Target, a bacterial ribonuclease: MLAIEDKTRRAGFNLVIGVDEAGRGPLAGPVVAAAVALRRADFSVPVRDSKKLSHAQREEAFHEIYKRSYVGVGIISENVIDQNNILQATFFAMHNAVVNLIAWLSPVMTSQKNFAKTVCLLIDGNCFRSDLPYHYKTIIKGDERVLSIMCASVVAKVVRDRILNIYHRVYPGYGFNRHKGYATEGHKEAIRRLGPSLIQRRSFQCQL

Starting minibinder: MKKVEKKLFLAKFLLYLMAKYHKPEEEVEKDVEELAEKYAKKNGEELDEFAKKNYKEADKLIYKMVNDPEVKKKFKR

The two are predicted to dock like this:
């Protein structure tokens, strides 16, 4: 269902970008945001209820989203989270995801006079702050209501999970391939045994 | 610990390259160390020292590295 995207286009916005993040809660690793602008909406797999998708289904959805959309990704590390806070780091990730998406667009399109006025961001949640020159709307539970935000949710989740799998190869003793940095008992046990990893969010408190 | 610091730095560079250029790990991983080494040499440093110095606050640096013209030329297509 494209009701919110279609309403936004009718209001004069030629480029409608859904934005969502993954990884605000974990004790370790980055927060990741994705930006998705649909070129086609005829997905052969459901992107709704992405949390209920199997790994294989989520990977299939990920590939279809890239085929049918302009996509951008923004990664903000645990160090930047610690230097700021998780909320500001999430906004930085979203900013970078949008910039990354825009960089994939045709120069003919982006060099148009008033290009920025034709762009609207649909941001999951209730707040957003950025220096980007684009209009935006925050959409509470947007990952349940807006197709482009649902797609962004899938992309952010897949990318972040892949990041933590790579970190598992650097830190095989912590279990990052399983818990993805979340405060599971397995992760807490690893912290008690080995101490905090170099990718742990030092500003986050964890009762061990 | 030198190995872990370099591995962490290269892992972050790999991740940002994959994200920036929409590339799977296997297309990027083989080039990561060479590109990082070239960039470190532009700054008059060996990769091991460069990585150790920068691995904690790598984000801004790696953002510059993935936008380097030689990197763009390699992965844009």
């Amino acid at each position: 269902m494209l009701a919110i995207e279609d309403k936004t286009r009718r209001a004069g916005f030629n480029l409608v970008i859904g934005v969502d993040e993954a990884g605000r809660g974990p004790l370790a690793g980055p927060v990741v945001a994705a930006a998705v602008a649909l070129r086609r909406a005829d997905f052969s797999v459901p992107v709704r209820d992405s949390k209920k998708l199997s790994h294989a289904q989520r990977e299939e959805a990920f590939h279809e989203i890239y085929k049918r959309s302009y996509v951008g990704v923004g990664i903000i590390s645990e160090n930047v989270i610690d230097q700021n806070n998780i909320l500001q780091a999430t906004f930085f990730a979203m900013h970078n995801a949008v910039v990354n998406l825009i960089a994939w667009l045709s120069p003919v399109m982006t060099s148009q006079k008033n290009f920025a006025k034709t762009v609207c961001l649909l941001i999951d949640g209730n707040c957003f702050r950025s220096d980007l020159p684009y209009h935006y709307k925050t959409i509470i539970k947007g990952d349940e209501r807006v197709l482009s935000i649902m797609c962004a949710s899938v992309v952010a989740k897949v990318v972040r999970d892949r990041i933590l799998n790579i970190y598992h190869r650097v830190y095989p003793g912590y279990g990052f391939n399983r818990h993805k940095g979340y405060a599971t008992e397995g992760h807490k046990e690893a912290i008690r045994r080995l101490g905090p990893s170099l990718i742990q969010r030092r500003s986050f408190q964890c009762q061990l | 610990m030198k190995k872990v610091e370099k591995k962490l730095f290269l892992a972050k560079f790999l991740l940002y390259l994959m994200a920036k250029y929409h590339k799977p790990e296997e297309e990027v991983e083989k080039d990561v160390e060479e590109l990082a080494e070239k960039y470190a040499k532009k700054n008059g440093e060996e990769l091991d020292e460069f990585a150790k110095k920068n691995y904690k606050e790598a984000d801004k640096l790696i953002y510059k590295m993935v936008n380097d013209p030689e990197v763009k030329k390699k992965f844009k297509r």

The site includes a helical face of the target bearing Ile163, Ile166, Tyr167 and Val170, with Leu198 and Ile199 on a loop. It extends across strand residues Val71, Val73 and Ile75 to Tyr66 and Trp104, and has a polar stretch around Glu78. The binder meets it mainly through helix 1. All structures and outcomes described here are computed, and none is measured experimentally.

## Trial 1: L15E

The binder's Leu15, in helix 1, packs against the target's Ile163, Ile166 and Tyr167. The predicted outcome of L15E is a loss of affinity. The binder shifts, and Glu15 lies against the target's Val159, Arg162 and Ile163, while binder His22 loses its hydrogen bonds. A carboxylate is probably costly to bury on this hydrophobic surface.

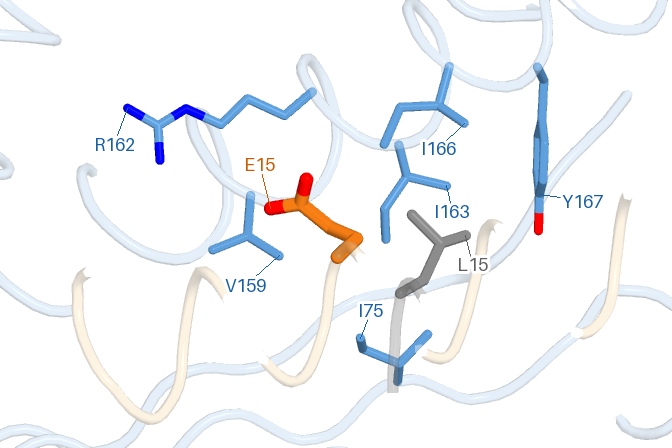
L15E beside target Ile163, Ile166 and Tyr167, with the old side chain gray, the new one orange and target residues blue. In every panel, a dashed line is a polar contact in that particular model; only those that persist from model to model count as bonds in the text.

## Trial 2: K52E

Lys52, in binder helix 3, has no lasting contact with the target. According to the structural model, K52E leaves binding essentially unaffected. Glu52 also stays clear, which likely explains why the charge reversal is tolerated.

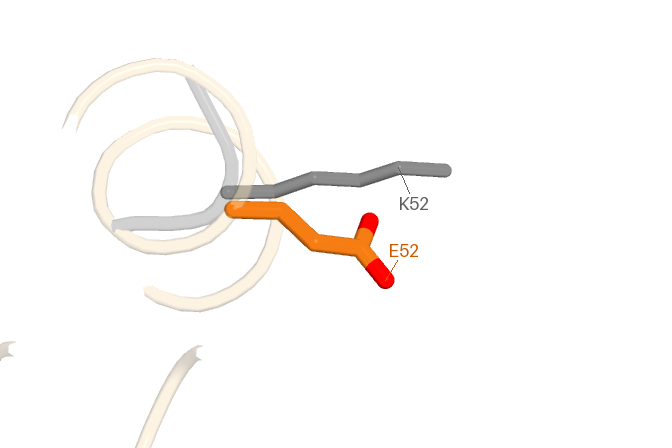
K52E, with no target residue near enough to draw.

## Trial 3: K12R

Lys12, in binder helix 1, forms a salt bridge with target Glu78. With K12R in the binder, predicted affinity holds. Arginine preserves the bridge, so either positive side chain seems adequate. Lysine is retained.

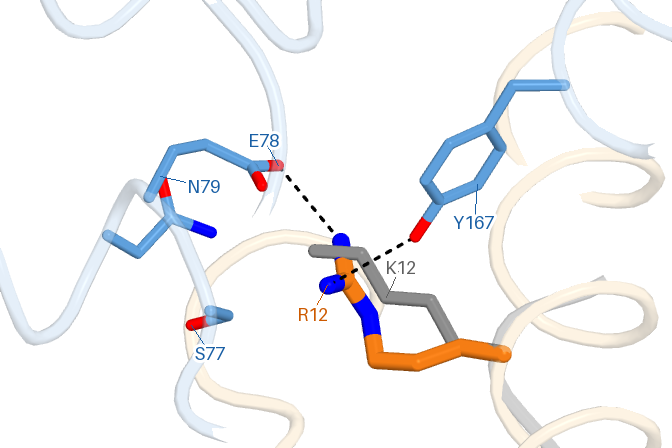
K12R near target Glu78 and Tyr167.

## Trial 4: L8F + K12N + E25Y

Binder Leu8 rests on the target's Tyr167 and Leu198, and Lys12 pairs with target Glu78. In helix 2, Glu25 touches target Ile166 and pairs with Arg169. L8F + K12N + E25Y appears to impair predicted binding severely. No reliable bound arrangement emerges. Removing the charges behind both salt bridges while adding bulk may be too much, but no single swap can be blamed.

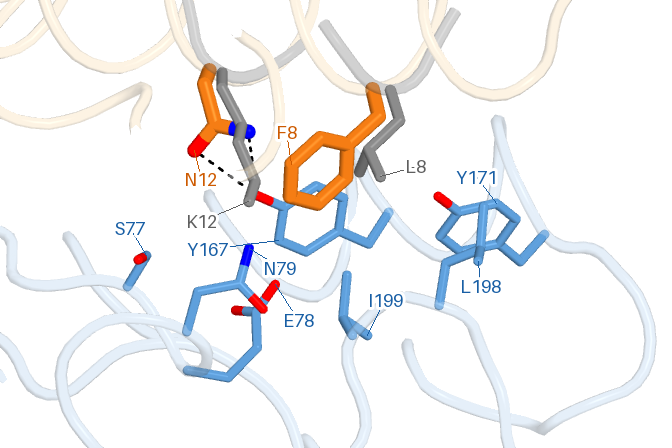
L8F + K12N near target Glu78, Tyr167 and Leu198.

## Trial 5: A11R

Ala11, in binder helix 1, only grazes the target's Ile166, Tyr167 and Val170. The A11R variant is expected to lose much of its affinity. The model cannot place this binder with confidence. Alanine's sparse contact probably reflects a narrow gap with no room for a long, charged side chain.

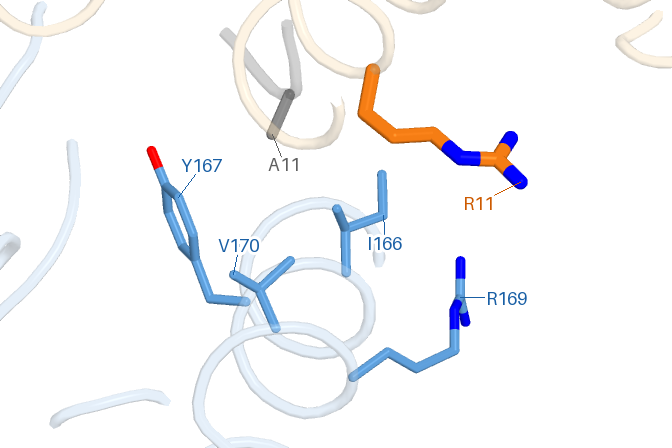
A11R facing target Ile166, Tyr167 and Val170.

## Trial 6: E29Y

Glu29, in binder helix 2, does not consistently reach the target. On the computed evidence, E29Y is neutral for binding. Tyrosine finds no steady partner either, so its ring apparently adds no useful packing.

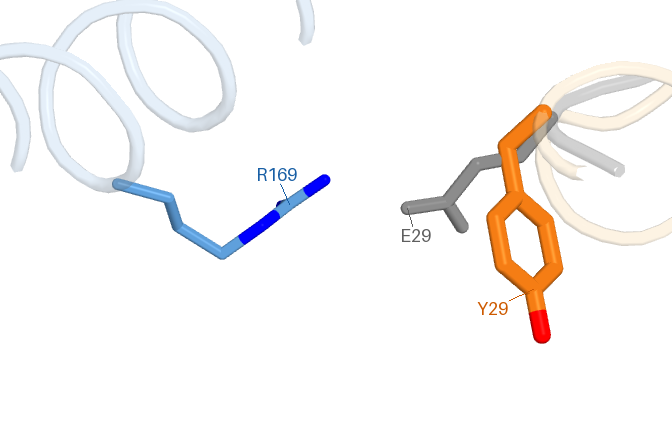
E29Y near target Arg169.

## Trial 7: M18V

Met18, in binder helix 1, lies against target Ile166. For M18V, the prediction is reduced affinity. Val18 loses that contact, and packing also lapses between binder Leu14 and target Ile166 and between binder Leu15 and target Tyr167. A shorter, branched side chain probably cannot match methionine's reach.

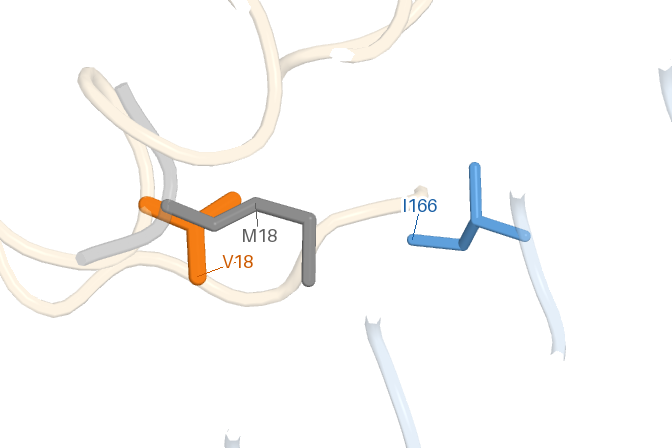
M18V beside target Ile166.

## Trial 8: A19S

Ala19, in binder helix 1, sits on the target's Val73 and Ile75. In the structural model, A19S decreases binding. Serine still touches Val73 and hydrogen-bonds to its backbone, but loses Ile75. The new bond may not repay the cost of stripping water from a hydroxyl at this nonpolar spot.

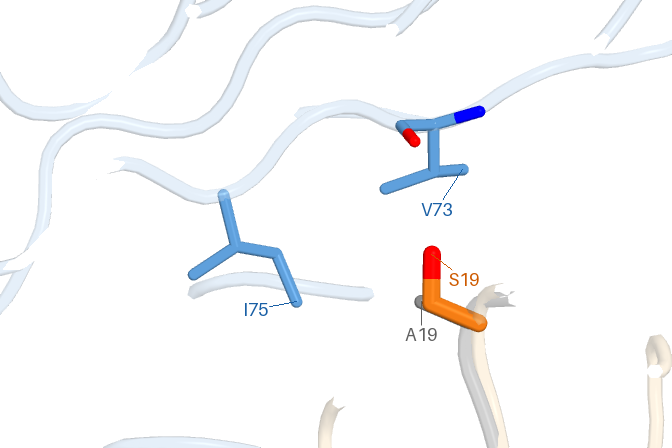
A19S against target Val73 and Ile75.

## Trial 9: M18L

The running best, still the starting design, has Met18 packed on target Ile166. When M18L is introduced, predicted affinity falls. Leucine, like valine, fails to hold the contact, and binder Lys56 loses its backbone hydrogen bond to target Asn79. Hydrophobicity alone seems insufficient here, and methionine's flexible, unbranched chain may be what fits.

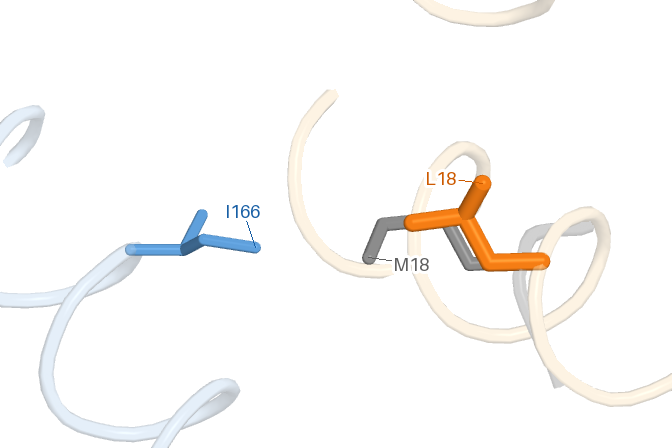
M18L beside target Ile166.

## Trial 10: V4L

Val4, near the start of binder helix 1, contacts target Tyr171. V4L appears to have little effect on modelled binding. Leucine keeps Tyr171 and also reaches target Leu198, but extra packing at this edge seems to count for little. Valine stays.

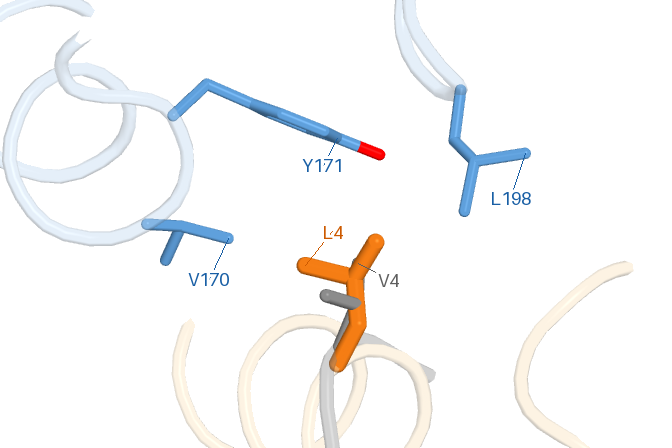
V4L near target Tyr171 and Leu198.

## Trial 11: L15A

Binder Leu15 spans the target's Ile163, Ile166 and Tyr167. The L15A variant is predicted to gain affinity, and it becomes the running best. Ala15 touches only Ile163, but binder Leu8, Tyr21 and His22 newly pack on target Ile199, Trp104 and Phe62, respectively, although His22 gives up its hydrogen bonds. A smaller side chain may let the helix settle better, without the charge that glutamate brought.

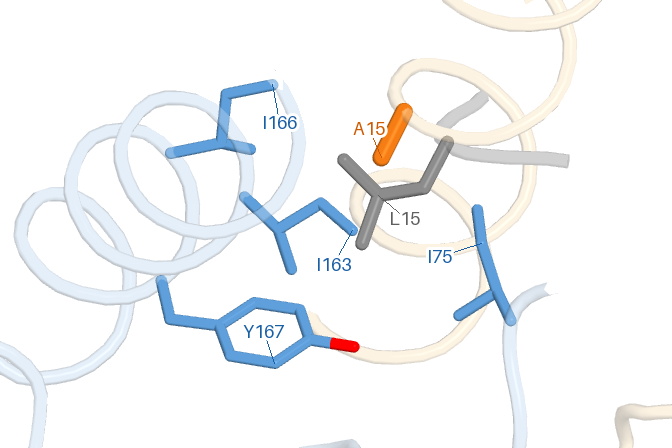
L15A facing target Ile163, Ile166 and Tyr167.

## Trial 12: L8F

In the running best, binder Leu8 packs on the target's Tyr167 and Ile199. Taken alone, L8F is a predicted loss for binding. The ring adds contacts with the target's Val170, Tyr171 and Leu198, but binder Val4 loses Tyr171 and binder Tyr55 loses Leu198. Phenylalanine probably crowds out its neighbors, so touching more of the target brings no benefit.

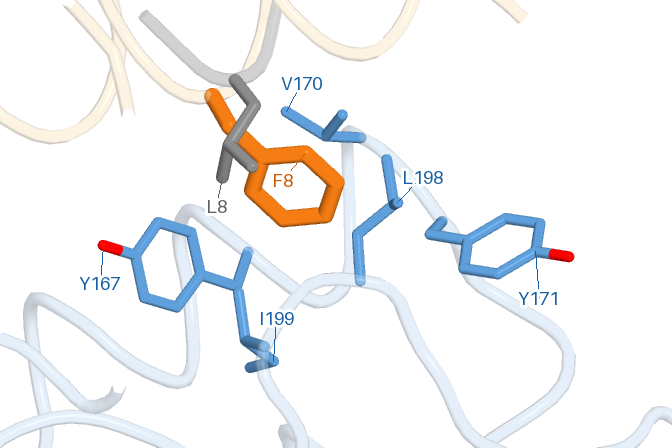
L8F among target Tyr167, Val170, Tyr171, Leu198 and Ile199.

## Trial 13: E5K + A51T + K52E

Glu5, in binder helix 1, brushes target Leu198, while Ala51 and Lys52 in helix 3 have no steady contacts. The predicted outcome of E5K + A51T + K52E is a gain of affinity, and all three swaps are carried forward. Lys5 packs on Leu198, presumably through its aliphatic stem, and binder Leu8 regains that residue, although binder Lys56 and Glu57 lose hydrogen bonds. Thr51 and Glu52 remain off the interface. K52E was neutral earlier, but the contributions of E5K and A51T cannot be separated.

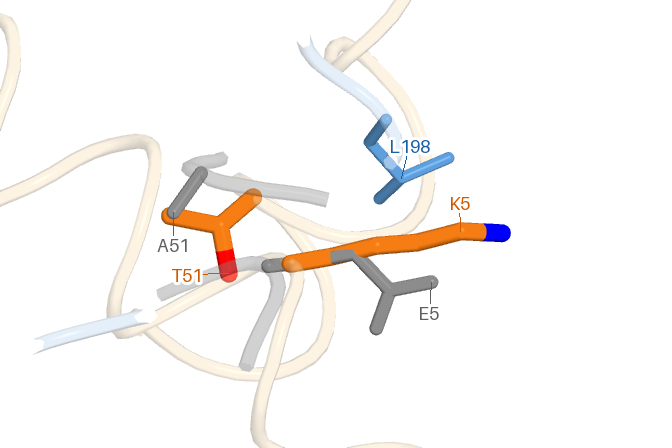
E5K + A51T, with target Leu198.

## Trial 14: Y16G

Tyr16, in binder helix 1, leans on target Ile75. According to the model, Y16G increases binding, making this variant the running best. Gly16 hardly reaches Ile75, but binder His22 now packs on target Val71 and recovers its hydrogen bonds to the Val71 backbone and Trp104. Glycine usually destabilizes helices, so removing the ring may improve the fit enough to outweigh that cost.

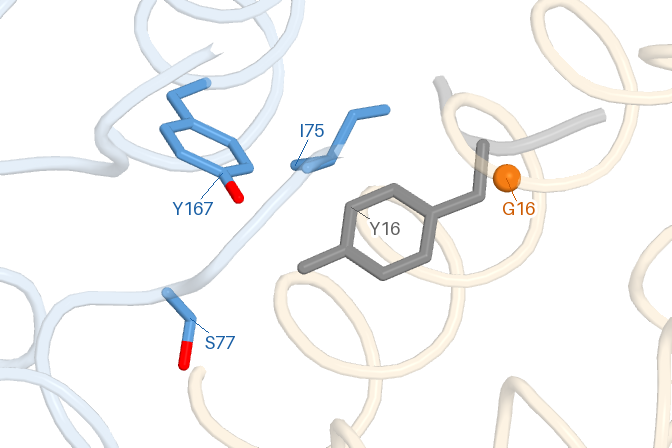
Y16G near target Ile75, Ser77 and Tyr167.

## Trial 15: K5R + A11G + L14I

Along binder helix 1, Lys5, Ala11 and Leu14 pack on the target's Leu198, Tyr167 and Ile166, respectively. With K5R + A11G + L14I, predicted affinity falls sharply. Arg5 only skims Leu198, Gly11 loses Tyr167, and Ile14 keeps Ile166. Binder His22 again loses its hydrogen bonds. Looser packing and a less stable helix, given another glycine and a β-branched residue, could both contribute, though no swap is isolated.

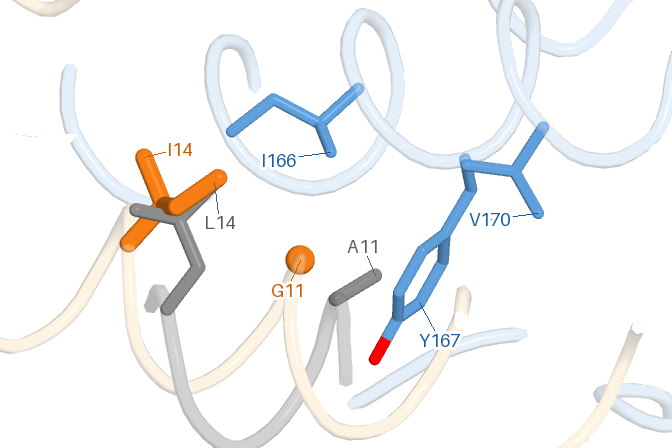
A11G + L14I facing target Ile166, Tyr167 and Val170.

## Trial 16: E25Q

Binder Glu25 packs on target Ile166 and forms a salt bridge with Arg169. E25Q appears to leave computed binding about the same. Glutamine keeps the packing, and binder Glu29, one helical turn away, takes over the bridge, which probably compensates. Glu25 is retained.

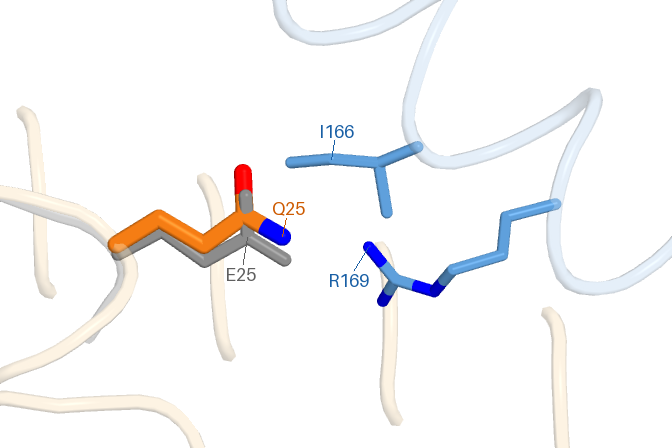
E25Q beside target Ile166 and Arg169.

## Trial 17: H22S + E25Q + E57R

His22, in the loop after binder helix 1, packs on the target's Tyr66, Val71 and Trp104 and hydrogen-bonds to the latter two. Binder Glu25 contacts target Ile166 and Arg169, and Glu57, in a later loop, grazes target Gln83. The H22S + E25Q + E57R variant is expected to suffer a large loss of affinity.

Ser22 keeps the hydrogen bonds and adds one to target Asn100, but no longer packs on Val71. Arg57 has no steady partner, and binder Asp59 loses packing and a backbone hydrogen bond at target Ser77. Glu29 again takes over from Gln25 at Arg169. Since E25Q alone is neutral, suspicion falls on H22S, E57R or the combination, though the contacts do not readily explain the size of the loss.

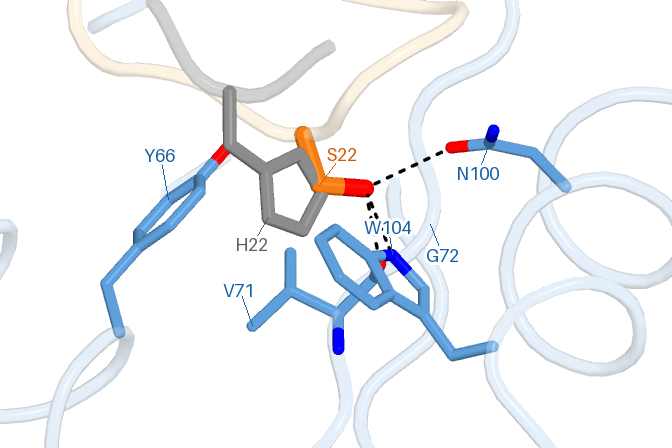
H22S near target Tyr66, Val71, Asn100 and Trp104.

## The resulting design

The best design overall comes from trial 14 and carries E5K + L15A + Y16G + A51T + K52E. Its interface is modelled with confidence, and its predicted binding is far better than that of the starting design.

Its sequence is: MKKVKKKLFLAKFLAGLMAKYHKPEEEVEKDVEELAEKYAKKNGEELDEFTEKNYKEADKLIYKMVNDPEVKKKFKR

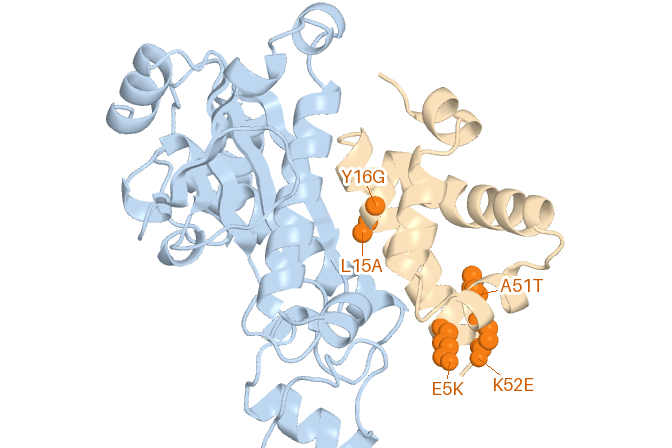
The whole complex, with the target pale blue, the binder pale orange and side chains that differ from the start as orange spheres.

The predictions favor a closely fitting helix 1 with moderately sized hydrophobic side chains. Binder Leu8 sits among the target's Tyr167, Tyr171, Leu198 and Ile199, with valine or leucine at position 4 and Leu14 against target Ile166. Small residues suit the middle of the helix: Ala11 at target Tyr167, Ala15 at Ile163, Gly16 near Ile75 and Ala19 at Val73. Methionine is preferred at position 18 over the branched residues tried, although its contact with Ile166 is not a steady feature of the best design.

Around this core, the modelled interface pairs lysine or arginine at binder position 12 with target Glu78, and a glutamate at 25 or 29 with target Arg169. Binder His22 combines packing and hydrogen bonding at the target's Val71 and Trp104, while binder Tyr55, Lys56 and Asp59 hydrogen-bond along the stretch from target Ser77 to Gln83. The predictions argue against an aromatic ring at binder position 8 or 16, a large charged residue at 11, a carboxylate at 15 and a hydroxyl at 19.